# Reshaping a nanobody against an iron-molybdenum cofactor-binding protein

Our target is an iron-molybdenum cofactor-binding protein from Deferribacterales.

Target sequence: MKIAIPLDYNKRISDHFGHSQYFLVAEFVDNQVKNKNIFDAPDHQFGSYPMWLISQNIDVLICKGIGHKAVEILNNKGVKVITGVESADPDEALDKFVKGEVTSTGAFCEGGSSCH

Starting nanobody, numbered sequentially along the chain: QVQLQESGGGLVQAGDSLRLSCTTSGSLFDFNAMGWFRQAPGEEREFGASIAVTGYTKYADSVKGRFTISRDNAKNTVYLQMNSLKAEDTAVYYCAAFGFGRRPTLEGADYWGQGTQVTVSS

Every structure here, and every verdict on whether a mutation helps or harms binding, is computed rather than measured.

## Phe29Tyr/Thr54Gln/Gly101Asp

We begin with Phe29Tyr/Thr54Gln/Gly101Asp, and predicted affinity is far lower than for the starting design, our reference. There, binder Thr54 in CDR2 rests against target Phe97 and Val98, while Gly101 in CDR3 shares a backbone hydrogen bond with target Ser104. Larger side chains may disturb either site, but the variant cannot be placed reliably enough to tell.

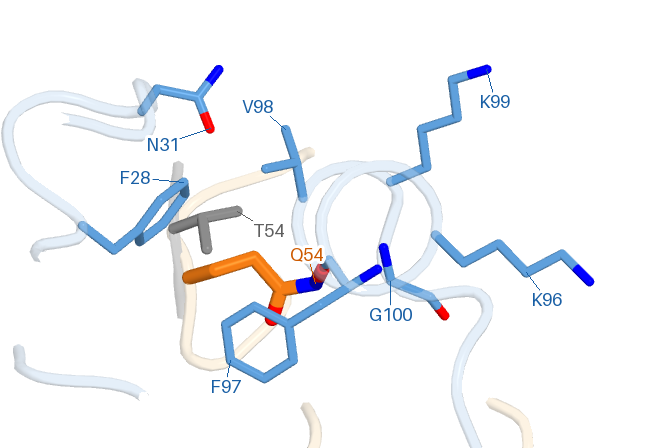
Thr54Gln near target Phe97 and Val98, with the old side chain gray, the new one orange and target residues blue. Each close-up shows one of several predicted models, with close polar atoms joined by dashes; the description keeps to bonds found in a majority of the models.

## Phe100Met

With Phe100Met alone, the modelled interface deteriorates sharply. The binder's ring lies against target Val60, Lys80, Ile82 and Phe97, a largely hydrophobic patch. Methionine is also nonpolar, but it is flexible, and perhaps cannot anchor the loop in this background.

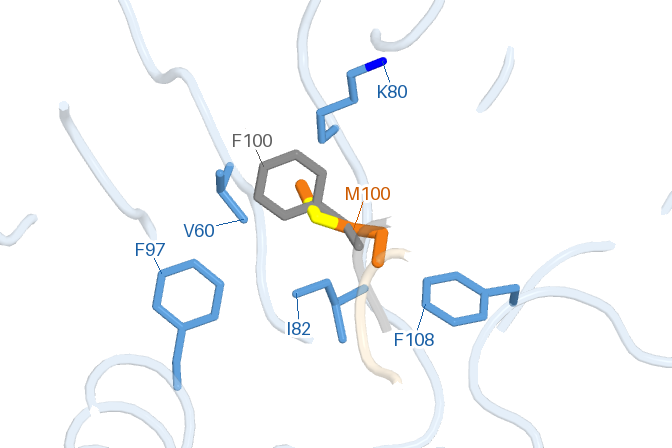
Phe100Met beside target Val60, Lys80, Ile82 and Phe97.

## Ala52Leu/Phe100Leu/Gly101Ala

The calculation strongly disfavors Ala52Leu/Phe100Leu/Gly101Ala. The binder loses the same ring, gains bulk where Ala52 grazes target Val98, and gives up the glycine bonded to target Ser104. With no dependable structure, we cannot separate these effects.

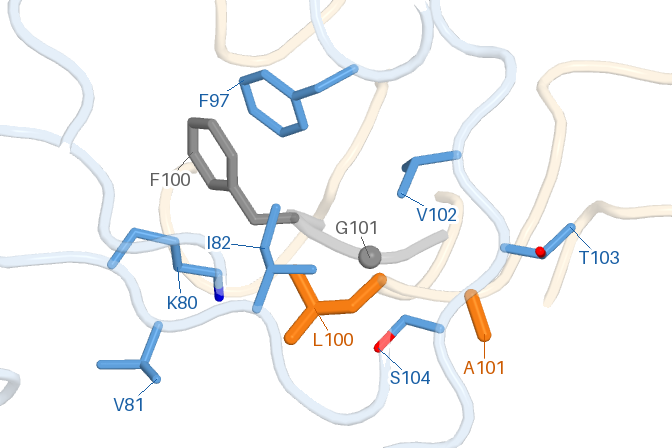
Phe100Leu/Gly101Ala near target Ile82, Phe97 and Ser104.

## Gly55Tyr/Phe100Met/Arg102Phe

Next comes Gly55Tyr/Phe100Met/Arg102Phe, and the modelled interaction gets much weaker. The methionine might suffice to explain that. Tyrosine could also strain CDR2, where the Gly55 backbone hydrogen-bonds to target Asn31, though the new geometry is uncertain.

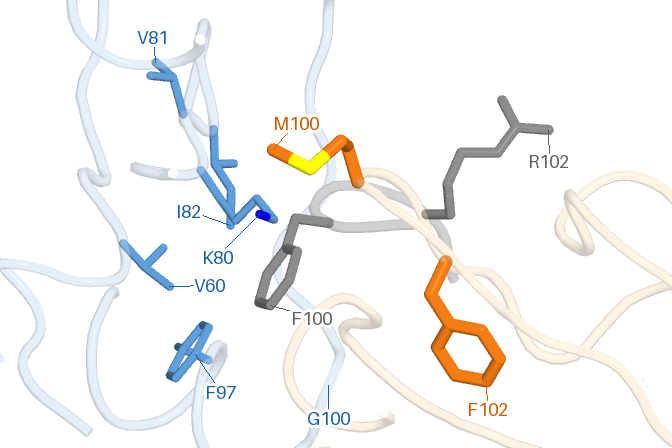
Phe100Met/Arg102Phe laid onto the reference pose, near target Ile82, Phe97 and Gly100.

## Pro104Met

Pro104Met lowers predicted affinity considerably. This binder proline only brushes target Gly100, so contacts do not explain the loss. Its rigid ring may help shape CDR3.

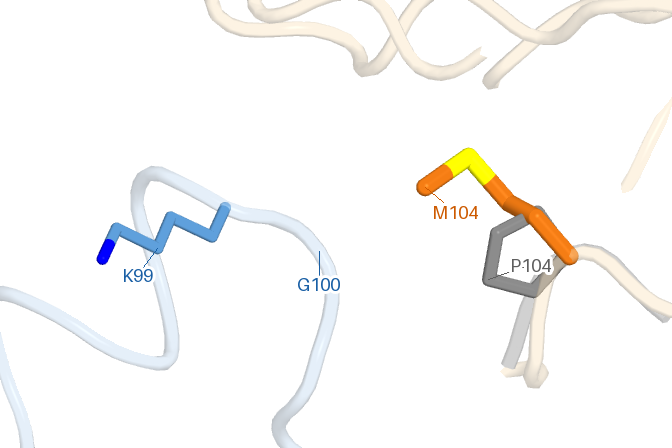
Pro104Met beside target Lys99 and Gly100.

## Asn32Phe/Gly55Met/Arg102Asn

Asn32Phe/Gly55Met/Arg102Asn is heavily disfavored by the calculation. In the reference, binder Asn32 just reaches target Phe97 and Gly100. An aromatic ring might crowd that spot, or losing Gly55 might distort CDR2; no trustworthy placement emerges to settle it.

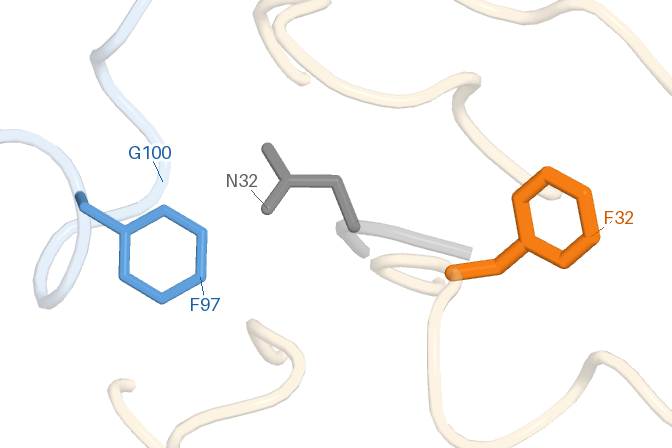
Asn32Phe laid onto the reference pose, beside target Phe97 and Gly100.

## Arg103Phe

With Arg103Phe, the modelled interaction gets weaker. The binder's arginine leans on target Thr103, whereas this variant has no well-defined binding position. A bulky aromatic group may fit that spot poorly. Our reference is still the starting design.

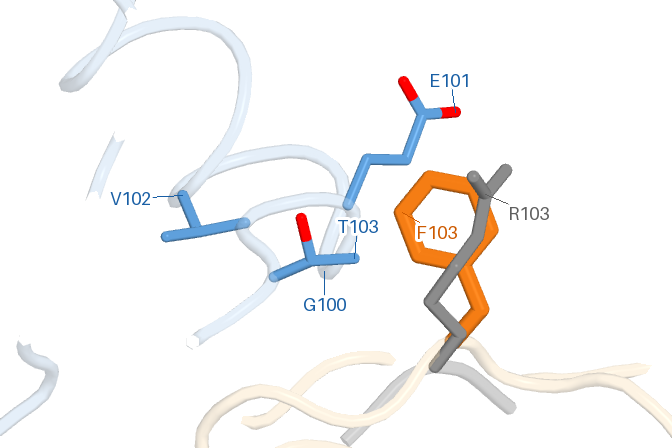
Arg103Phe near target Glu101, Val102 and Thr103.

## Asn32Gln/Phe100Met/Gly108Leu

Now take Asn32Gln/Phe100Met/Gly108Leu: the modelled interface improves greatly, and all three mutations enter the reference. Binder Gln32, one methylene longer than asparagine, lies against target Gly100 and Val102 and hydrogen-bonds to their backbones. Met100 retains contact with target Val60, Lys80 and Ile82, while binder Val53 picks up target Phe97. Leu108 makes no lasting contact.

Remember that Phe100Met alone is strongly disfavored, so its companions change the result. Glutamine's extra reach is a plausible reason, but we cannot exclude an indirect effect of Leu108.

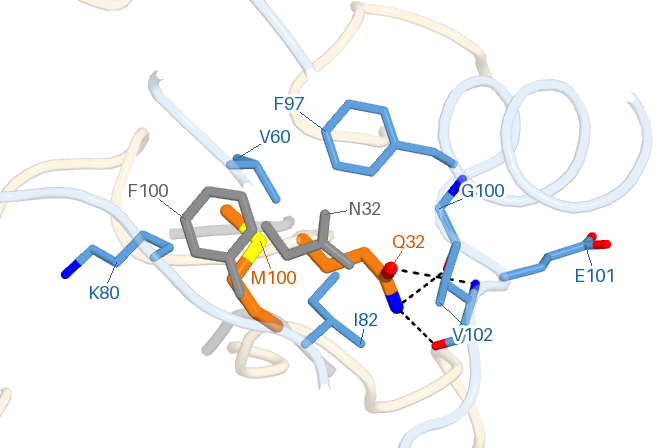
Asn32Gln/Phe100Met among target Val60, Lys80, Ile82, Gly100 and Val102.

## Ala52Thr

Predicted affinity is lower with Ala52Thr than for the new reference. Where alanine makes only glancing contact, threonine meets target Val98 and Lys99 and hydrogen-bonds to the Val98 backbone. Binder Met100 and Arg103 gain contacts too. However, Gln32 loses its packing against target Val102, and Thr54 against target Val98. A new hydrogen bond, it seems, may not repay unsettling the neighbors.

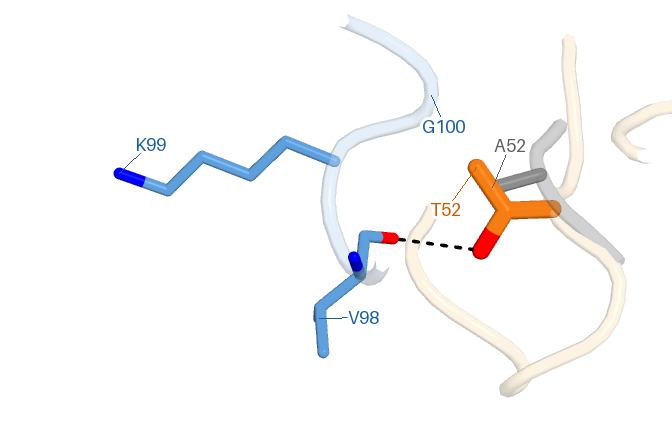
Ala52Thr beside target Val98, Lys99 and Gly100.

## Phe29Leu/Thr54His/Tyr56Leu

Under Phe29Leu/Thr54His/Tyr56Leu, the modelled interface deteriorates badly. In the reference, binder Thr54 nestles against target Phe28, Phe97 and Val98, and Tyr56 covers target Val98 and Lys99. Polar histidine may suit that nook poorly, and leucine lacks tyrosine's broad face, but we have no reliable structure to check.

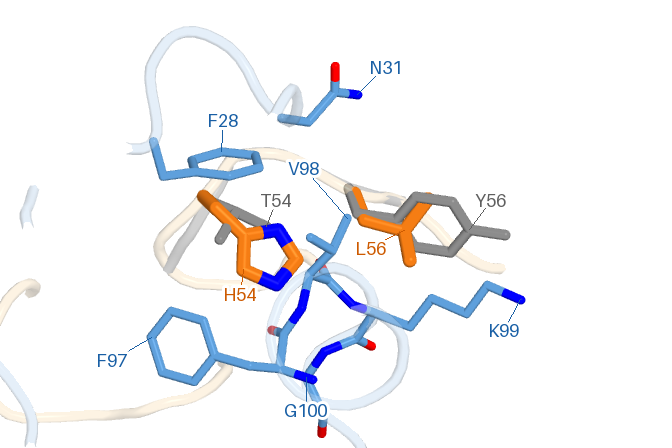
Thr54His/Tyr56Leu laid onto the reference pose, near target Phe28, Phe97, Val98 and Lys99.

## Gln32Glu/Gly55Arg/Lys58Tyr

Gln32Glu/Gly55Arg/Lys58Tyr makes the modelled interaction far weaker. The new contacts are unknown, but chemistry suggests two costs. Glutamate cannot donate side-chain hydrogen bonds to the target backbone as glutamine can, and replacing binder Lys58 removes a salt bridge with target Glu101.

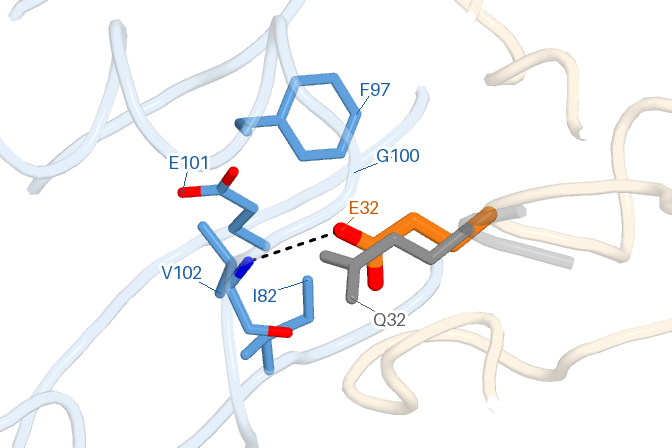
Gln32Glu near target Gly100, Glu101 and Val102.

## Thr54Leu

Thr54Leu is favored by the calculation and joins the reference. The binder gives up threonine's hydrogen bond to the target Val98 backbone but keeps its own backbone bond with target Asn31. Leucine still touches target Phe28, Phe97 and Val98, and now also packs against target Met1, Asp30 and Asn31. Filling this mostly nonpolar nook apparently outweighs the lost bond.

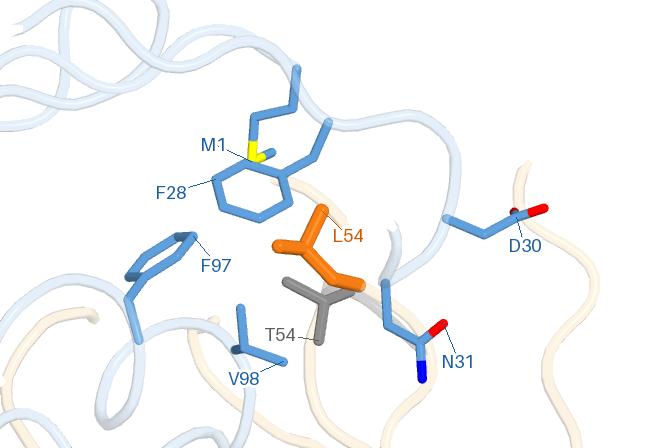
Thr54Leu among target Met1, Phe28, Asp30, Asn31, Phe97 and Val98.

## Gln32Asp/Leu54Thr/Met100Phe

With Gln32Asp/Leu54Thr/Met100Phe, predicted affinity falls steeply. Two binder positions revert to their starting residues, and a short acid replaces the glutamine bonded to target Gly100 and Val102. Losing those bonds along with leucine's packing could explain why no convincing complex forms in the model.

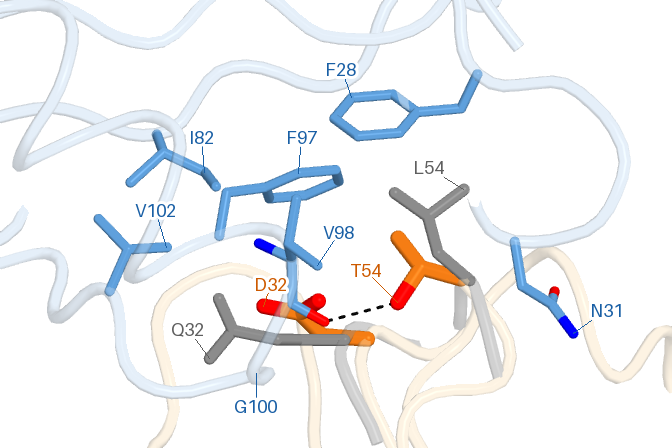
Gln32Asp/Leu54Thr near target Phe28, Phe97, Gly100 and Val102.

## Gln32Ser/Leu54Asn/Met100Asp

The calculation strongly disfavors Gln32Ser/Leu54Asn/Met100Asp as well. Serine is probably too short for glutamine's bonds, and both hydrophobic anchors become polar, with a charge where the binder faced target Val60 and Ile82. That reading rests on the reference, since the variant's placement is uncertain.

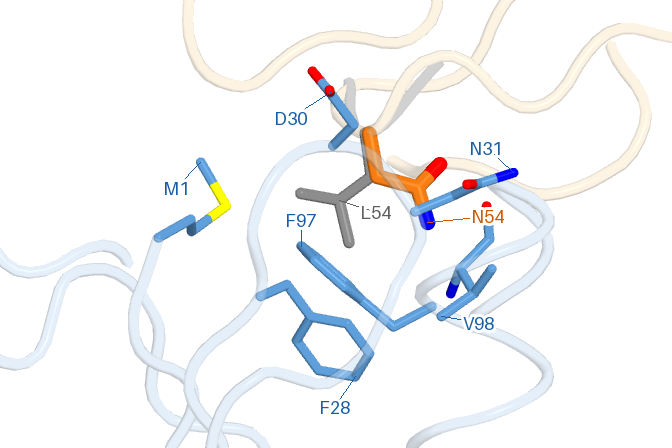
Leu54Asn laid onto the reference pose, among target Met1, Phe28, Phe97 and Val98.

## Phe29Ser/Arg103Pro/Asp110Glu

With Phe29Ser/Arg103Pro/Asp110Glu, the modelled interaction gets stronger, and we carry all three forward. Binder Arg103 touches target Glu101 in the outgoing reference; proline lies along target Glu101, Val102 and Thr103, and may also stiffen CDR3. Ser29 largely surrenders phenylalanine's contact with target Met1, and position 110 has no persistent contact either way. Proline is a tempting explanation, but no variant isolates it.

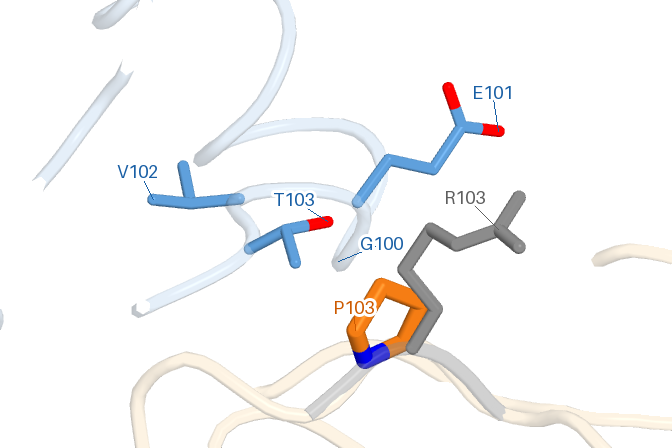
Arg103Pro beside target Glu101, Val102 and Thr103.

## Asp30Ser/Gln32Asn/Leu54Thr

For Asp30Ser/Gln32Asn/Leu54Thr, predicted affinity is lower, so the reference stands. Binder position 30 loses its salt bridge with target Lys80. Asn32 still bonds to target Gly100 but no longer to Val102. Thr54 regains the target Val98 backbone bond while losing target Met1, Phe28 and Asn31, and binder Val53 slips off target Phe97. Any of these losses may contribute.

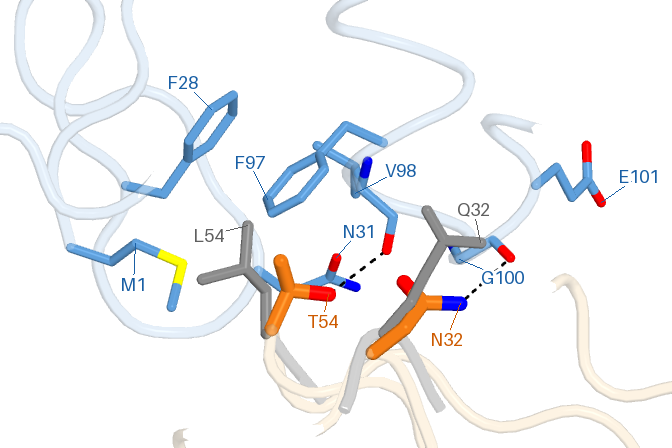
Gln32Asn/Leu54Thr near target Met1, Phe28, Phe97, Val98 and Gly100.

## What this target wants from a binder

The best design overall carries Phe29Ser/Asn32Gln/Thr54Leu/Phe100Met/Arg103Pro/Gly108Leu/Asp110Glu. Its interface is confidently modelled, and its predicted affinity is far higher than at the start.

Final sequence: QVQLQESGGGLVQAGDSLRLSCTTSGSLSDFQAMGWFRQAPGEEREFGASIAVLGYTKYADSVKGRFTISRDNAKNTVYLQMNSLKAEDTAVYYCAAFGMGRPPTLELAEYWGQGTQVTVSS

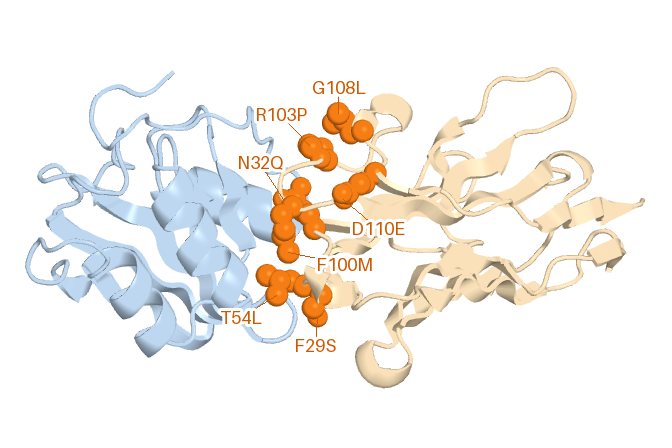
The whole final complex, with the target pale blue, the binder pale orange and side chains that differ from the start as orange spheres.

The predictions favor two hydrophobic anchors around target Phe97. One is leucine at binder position 54, reaching target Met1, Phe28 and Val98. The other is position 100, against target Val60 and Ile82, where methionine is favored only in the company of Gln32 and Leu108. They also favor a long, neutral amide at 32 for the backbone of target Gly100 and Val102, and a design with compact proline at 103.

Around these, the favored designs keep salt bridges from binder Asp30 to target Lys80 and from binder Lys58 to target Glu101. They also keep Val53 and Tyr56 for packing, and Gly101 for its backbone bond to target Ser104.

As for what to avoid, the calculation disfavors threonine at 52, phenylalanine at 103 and methionine at 104 individually. Acids or an aromatic ring at 32, polar replacements at the anchors, and substitutions of Gly55 or Gly101 also fare poorly, but only combinations test them, so those warnings are less certain.